Nanobody design against a fimbrial protein from Enterobacter agglomerans

Target sequence: MSVKNIPIYSKRTTVVILALSTFAVQPGVHAEQKGDERLVEFHGTLRKKPCHVAGGQDINVQFGNIGINRVDGQRYVKPVPYTLTCDEVNKAWSLGLSIKGIPAGFESTALKTSVAGLGIRILQNGKPLQINAVIPVNYQNPPVLQAVPVREEGTVLSEQDFSLTATLVAAYQ

Starting nanobody, numbered sequentially along the chain: QVQLQESGGGLVQAGGSLRLSCAASGSISSGYMMTWYRQAPGKQREWVATMNSSGRTQYASSVEGRFTLSRDNAKNTVYLQMNSLKPEDTAVYYCNLVQNGREYWGQGTQVTVSS

Predicted starting complex, target first:
Amino acid sequence: MSVKNIPIYSKRTTVVILALSTFAVQPGVHAEQKGDERLVEFHGTLRKKPCHVAGGQDINVQFGNIGINRVDGQRYVKPVPYTLTCDEVNKAWSLGLSIKGIPAGFESTALKTSVAGLGIRILQNGKPLQINAVIPVNYQNPPVLQAVPVREEGTVLSEQDFSLTATLVAAYQ
Amino acid sequence: QVQLQESGGGLVQAGGSLRLSCAASGSISSGYMMTWYRQAPGKQREWVATMNSSGRTQYASSVEGRFTLSRDNAKNTVYLQMNSLKPEDTAVYYCNLVQNGREYWGQGTQVTVSS
């Protein structure tokens, strides 16, 4: 049996199928095994090692009490307290940073909150950042990220708590 | 396992200057974020200024042009130079450090600006 002539599928794909491990496995998809041949396949995936945001910890930004009539996209700015750790760094690699979430319908640079007409605008070095867009960053000089409440024009806000979630992703492109 | 100590607060006349220091002890990561907050009596704590480990800064609009962050990496110390102080700047000033997903706070230093 020659190892060089036998392709093998990715181990990660196989693991994913097993991890489905749904109680509702789909036997019909896999029932076509013909078992008479003995193929040995070798597969692999070359990949860059991952980057981690905030050491793998959740990032919490608390605005506290904000004045309903003072929400103007400029007041109540808070830093997004993140850090980056990349397992492997190479100047030739393009590192991307993105904030993933649901954009506010009235502003694509703001995350949607639990409150209609209230969004949280994300700033990269003081400038609005498109939600879900990947920006190139320098690992040795990461941007300062900030969050600021913004109101849709014409919206009347009422006293209430608000919340939202988003995912900050750092990855090589 | 990081301790933060603010210093340099005090009483100053309007238009005067102070320099606050935030000295960090313990293990400081190469990736960190240092932030000054302030809290006036009866008010919520508010953001003042932020510096990350690469030296990028951002300032609250109320202090931009008057306050300047700087640092001395050999001393693990960040400074807030506060110029043209106003009575509205009267507060307890706190430094905050974020590294490795952890947040650390100092005890605060009082700044009082008299008119």

All structures and binding outcomes described here are computed predictions, and none has been measured.

Step 1. M33I/N52M/S54D greatly reduces predicted binding relative to the starting design, which remains the parent. The binder's Met33, in CDR1, rests against target Pro79, Val80 and Pro81. In CDR2, Asn52 hydrogen-bonds to the backbone of target Pro142, and Ser54 to target Asn141. The variant cannot be placed reliably on the target, and the three mutations cannot be judged separately.

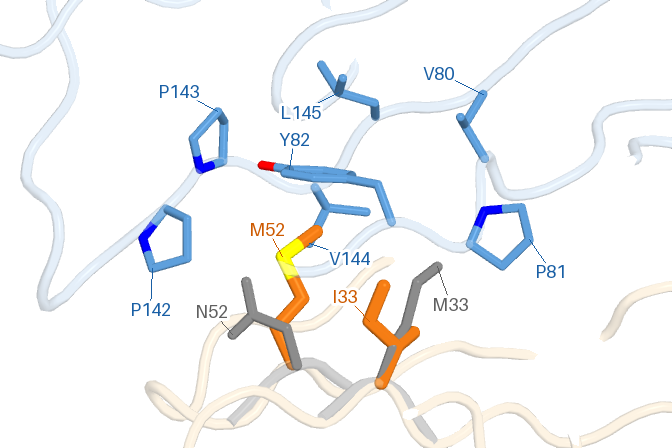
M33I and N52M overlaid on the parent's pose near target Pro81 and Pro142, with old side chains gray, new ones orange and target residues blue. These views use one predicted model apiece and draw its polar contacts as dashes; the text follows the consensus of the predictions, so the two can differ.

Step 2. With Y32F/T35A/Q58N, predicted binding is sharply reduced and the binding mode becomes uncertain. The parent's Tyr32 and Thr35, in CDR1, only graze the target. Its Gln58, in CDR2, hydrogen-bonds to the backbone of target Asn125 and lies against Val144 and Gln146. Asparagine is one carbon shorter and may not reach, though the other mutations could also be responsible.

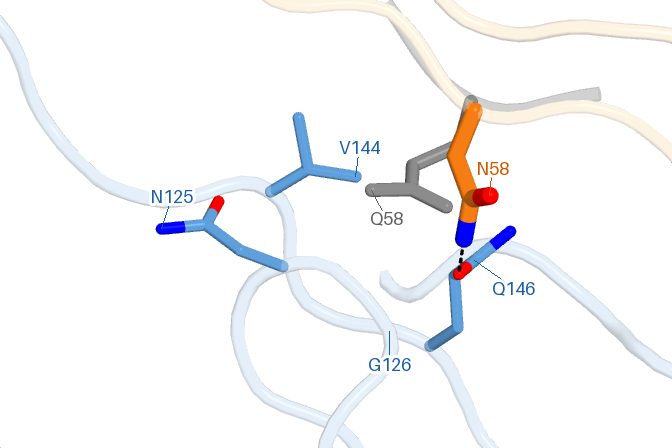
Q58N beside target Asn125, Val144 and Gln146.

Step 3. G31L/M33R/R56I also leaves predicted binding greatly reduced, with no dependable pose. It adds bulk at the CDR1 edge near target Thr83 and puts a charge against the nonpolar Pro79 to Pro81 stretch. It also removes the binder's Arg56, which hydrogen-bonds from CDR2 to target Asn141 and the Pro142 backbone. Any of these could contribute.

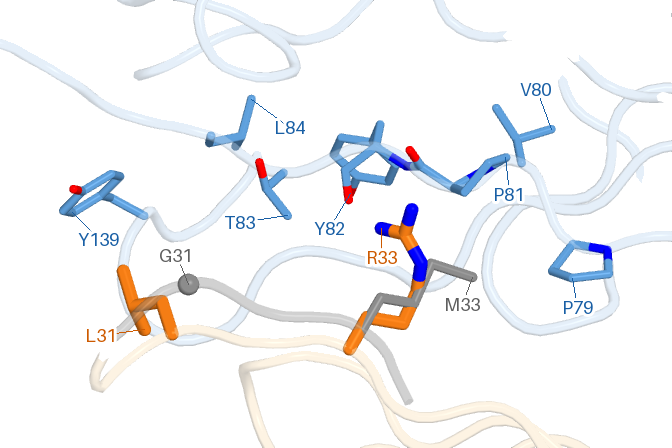
M33R and G31L overlaid on the parent's pose along target Pro79 to Leu84 and Tyr139.

Step 4. R56M alone causes a large reduction in predicted binding. Methionine keeps much of the length with which the binder's arginine lies against target Asn125 and Pro143, but cannot donate its hydrogen bonds to Asn141 and Pro142. No convincing complex emerges, suggesting that this target loop needs a polar partner.

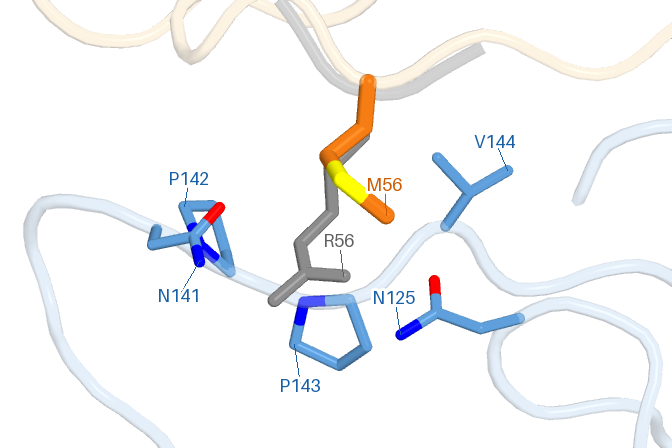
R56M beside target Asn125 and Asn141 to Val144.

Step 5. T35D strongly reduces predicted binding, and the pose becomes unreliable. The binder's Thr35 makes only a glancing contact with target Pro79, so lost contacts do not explain the result. A carboxylate may be costly to shield from water beside a proline ring.

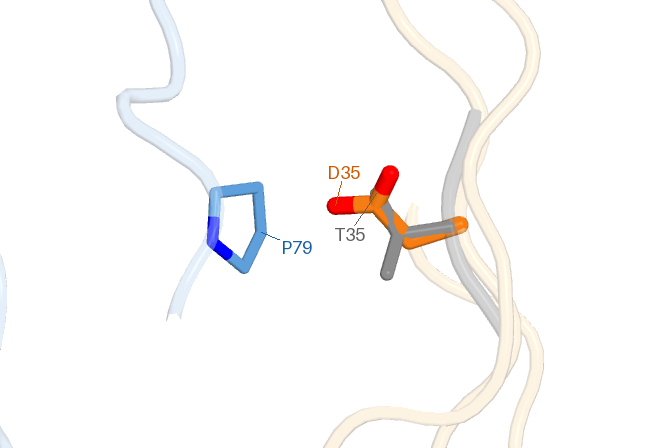
T35D overlaid on the parent's pose near target Pro79.

Step 6. For T35I, predicted binding is reduced, though less severely than with aspartate. Isoleucine keeps threonine's branched shape and should suit target Pro79 chemically, yet the pose is again uncertain. Threonine's small size or neutral hydroxyl may help organize the binder itself.

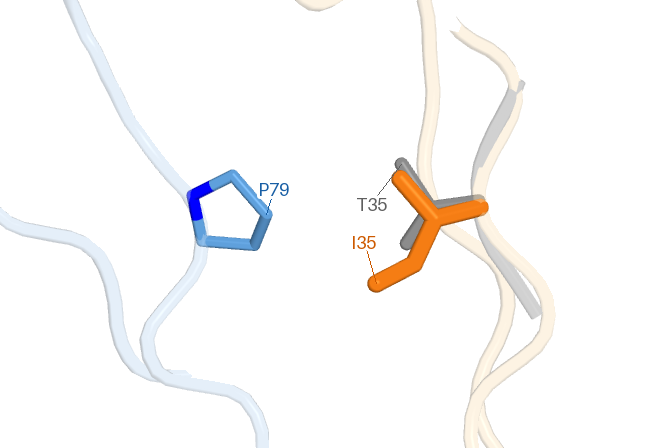
T35I overlaid on the parent's pose near target Pro79.

Step 7. N100Q leaves predicted binding essentially unchanged and is not kept. The binder's Asn100, in CDR3, brushes target Ala54, Gln57 and Thr83, while glutamine brushes only Thr83. These marginal contacts appear to contribute little.

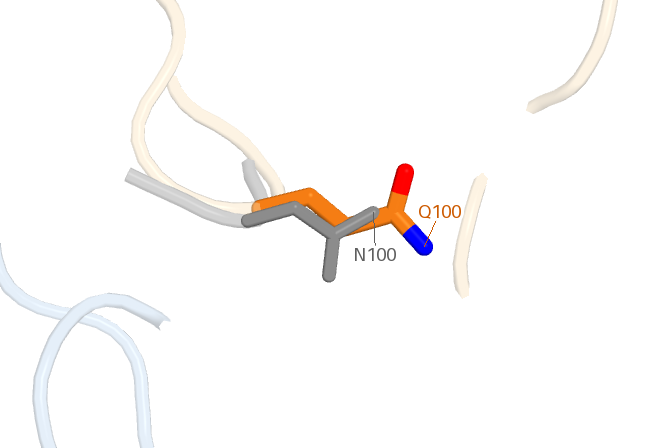
N100Q, with no target residue close enough to be drawn.

Step 8. Under M33F/N52L/G101T, predicted binding is heavily reduced. A rigid ring replaces the binder's flexible methionine against target Pro79 to Pro81, and leucine cannot make Asn52's bond to the Pro142 backbone. Gly101, in CDR3, has only slight contact in the parent. Without a reliable pose, the loss cannot be assigned to one position.

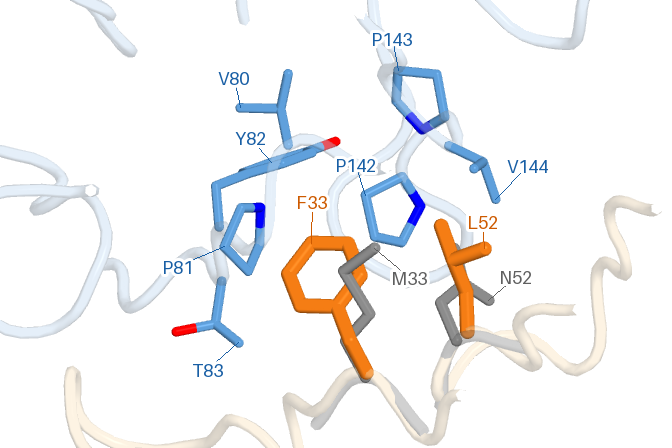
M33F and N52L overlaid on the parent's pose near target Val80 to Thr83 and Pro142 to Val144.

Step 9. M33I by itself greatly reduces predicted binding and leaves the pose unresolved. Isoleucine is hydrophobic too, but branches close to the backbone. Methionine's slender, flexible chain probably fits target Pro79 to Pro81 better, consistent with the losses in variants carrying arginine or phenylalanine here.

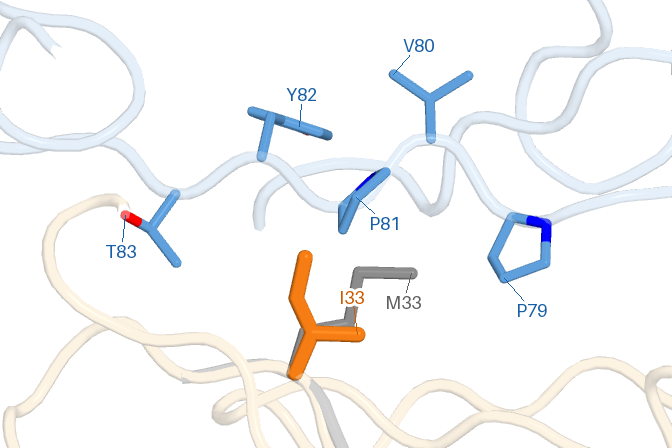
M33I overlaid on the parent's pose along target Pro79 to Thr83.

Step 10. N52Y brings a steep reduction in predicted binding, with no trustworthy pose. The binder's Asn52 lies against target Val144 while bonding to the Pro142 backbone. Tyrosine can hydrogen-bond, but its hydroxyl sits beyond a bulky ring, so this site probably needs a compact polar group.

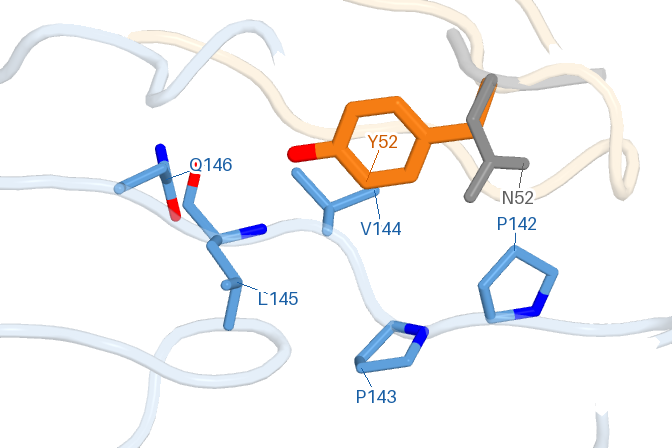
N52Y overlaid on the parent's pose near target Pro142 to Gln146.

Step 11. S54G improves predicted binding, and this variant becomes the parent. The binder gives up Ser54's hydrogen bond and packing with target Asn141, and glycine only skims Gln140 and Asn141. The contacts do not explain the gain. Glycine may let the CDR2 turn adopt a more comfortable backbone shape.

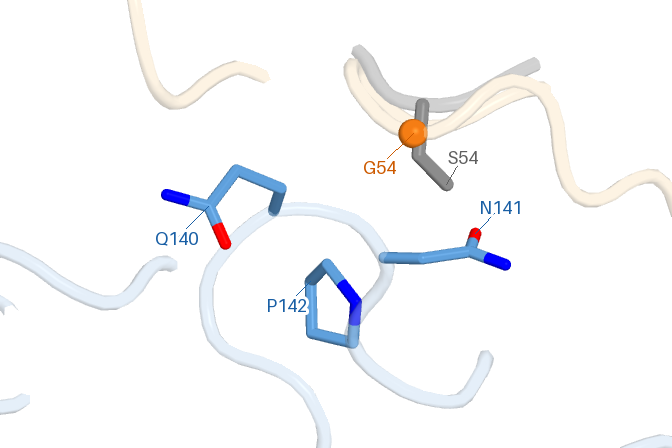
S54G beside target Gln140, Asn141 and Pro142.

Step 12. With G31R/R56N/N100G, predicted binding is improved again, and all three mutations are carried forward. Where the binder's Gly31 made only faint contact, Arg31 hydrogen-bonds to the backbones of target Leu84 and Tyr139 and rests against Tyr139. Asn56 loses arginine's packing on target Asn125 and Pro143, but its shorter, polar side chain allows the bonds to Asn141 and the backbones of Asn141 and Pro142 to persist. The binder's own backbone also gains bonds to Asn141 at positions 54 and 56, while Gly100 stays peripheral. The richer network plausibly explains the gain, but no mutation is tested alone.

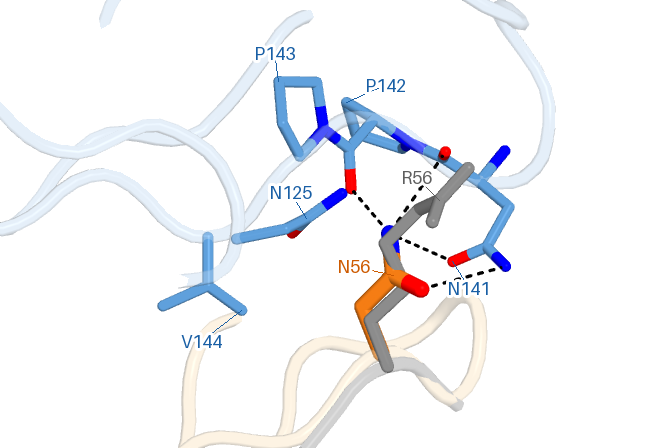
R56N beside target Asn125 and Asn141 to Val144.

Step 13. N56W sharply reduces predicted binding against the new parent, leaving no well-defined complex. A large indole replaces the small amide at the center of the binder's bonds to target Asn141 and Pro142. Like methionine, it probably cannot reproduce the hydrogen bonding that both arginine and asparagine provide.

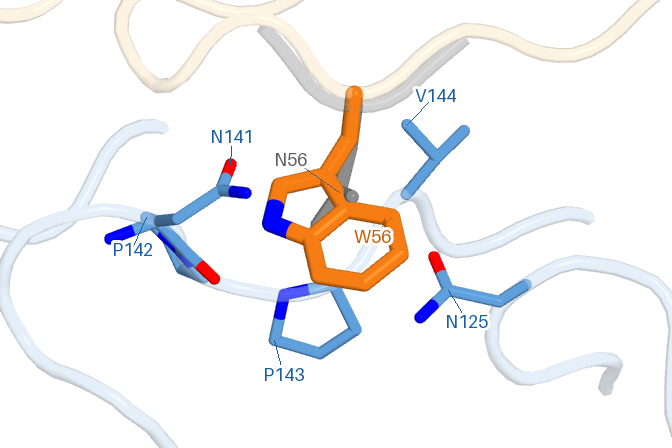
N56W overlaid on the parent's pose near target Asn125 and Asn141 to Val144.

Step 14. Y32N yields improved predicted binding and joins the parent. Both residues merely graze target Thr83, and the differences appear elsewhere. The binder's Asn52 gains hydrogen bonds to target Tyr82 and the Pro143 backbone, and its Gly55 backbone bonds to Asn141. Meanwhile, Met33 loses its packing on target Pro79 and Val80, and framework Trp47 loses Gln146. Removing the ring may let the binder settle in a way that favors CDR2.

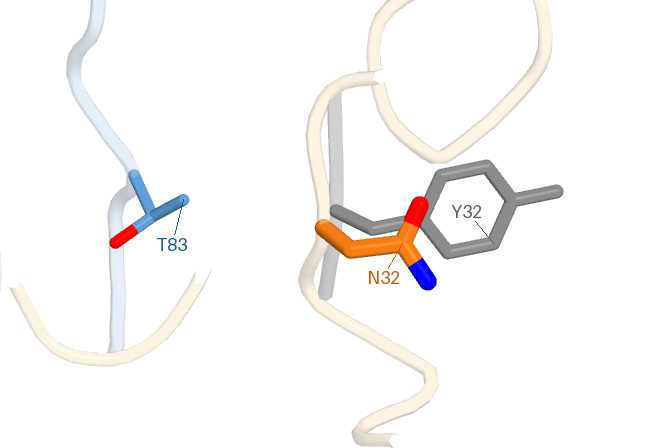
Y32N near target Thr83.

Step 15. Predicted binding for S53I/G55N/N56F is greatly reduced, and its pose is uncertain. The binder's Ser53 sits lightly against target Gln140 to Pro142, while Gly55 and Asn56 bond to Asn141. Larger residues could crowd this turn, and phenylalanine has no side-chain hydrogen-bond donor, but the effects are not separated.

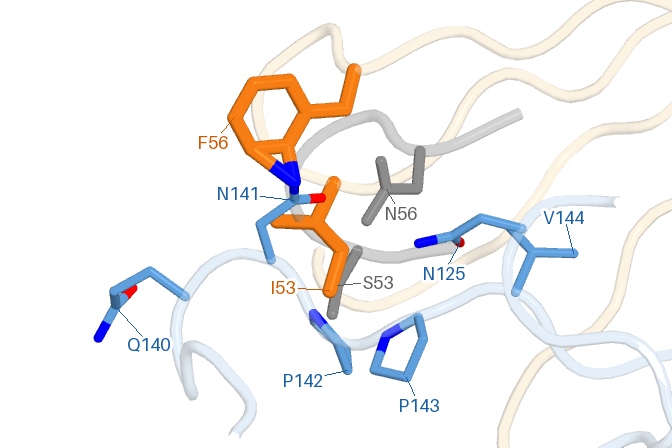
N56F and S53I beside target Asn125 and Gln140 to Val144.

Step 16. N52L markedly reduces predicted binding, and no reliable pose is found. In the parent, Asn52 rests on target Pro142 and bonds to Tyr82 and the Pro143 backbone. Leucine is similar in shape but nonpolar. Taken with the tyrosine result, this suggests that both small size and polarity matter.

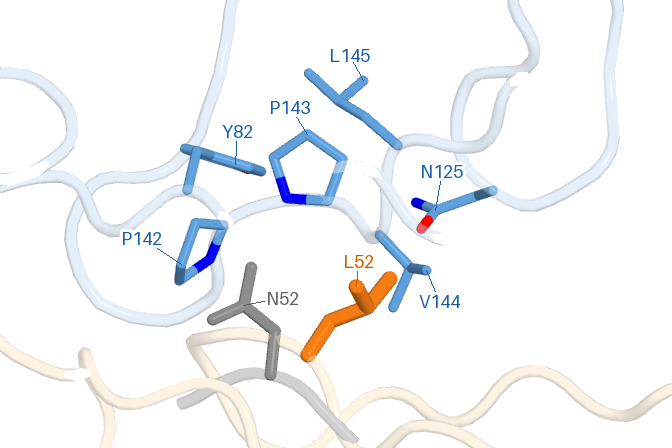
N52L overlaid on the parent's pose near target Tyr82 and Pro142 to Leu145.

Step 17. T50L/N56F/G101F gives a large reduction in predicted binding, again without a settled pose. It enlarges the binder's Thr50, which lies against target Val144 from CDR2, and adds a ring at the CDR3 fringe near target Ala54, Gly55 and Thr83. Losing the Asn56 amide fits the earlier pattern, although this step does not isolate it.

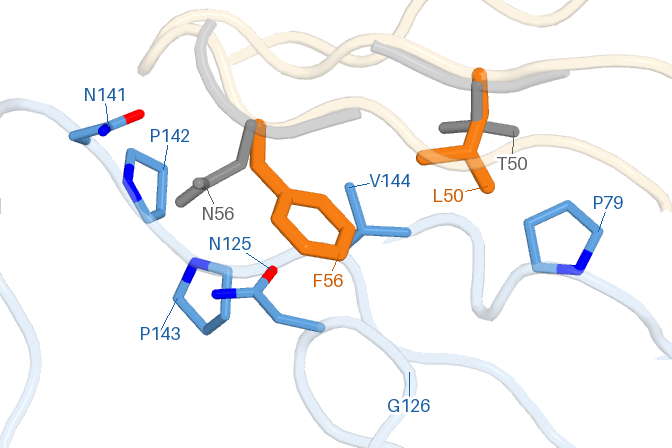
N56F and T50L overlaid on the parent's pose near target Pro79, Asn125 and Asn141 to Val144.

The best design is the parent from step 14, carrying G31R/Y32N/S54G/R56N/N100G. Its predicted binding is greatly improved over the start, and its interface is modelled with confidence.

Final sequence: QVQLQESGGGLVQAGGSLRLSCAASGSISSRNMMTWYRQAPGKQREWVATMNSGGNTQYASSVEGRFTLSRDNAKNTVYLQMNSLKPEDTAVYYCNLVQGGREYWGQGTQVTVSS

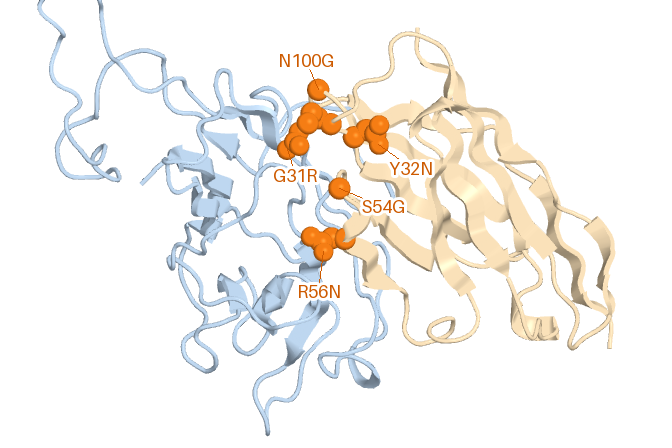
The final complex, with the target pale blue, the binder pale orange and the side chains that differ from the start shown as orange spheres.

The predictions favor a compact, polar CDR2 against the target's Asn141 to Val144 loop. The binder's Asn52 and Asn56 supply hydrogen bonds, several to the target backbone, and glycine is preferred over serine at 54. Arginine also serves at 56. The binder's Gln58 bonds to the backbone of target Asn125, and Thr50 covers Val144, though neither is tested alone.

In CDR1, the predictions favor flexible Met33 against target Pro81, threonine at 35 and asparagine over tyrosine at 32. Arg31 extends the modelled interface to target Leu84, Thr85 and Tyr139. The binder's Trp47 and Val98 provide nonpolar contact with target Val77, Pro79 and Pro81, and its Gln44 bonds to the Asn65 backbone, but these three are never varied. Position 100 appears tolerant.

The predictions argue against nonpolar or aromatic residues at binder positions 52 and 56, isoleucine at 33, and aspartate or isoleucine at 35. Even beside its prolines and valines, this target appears to favor well-placed hydrogen bonds over added hydrophobic bulk.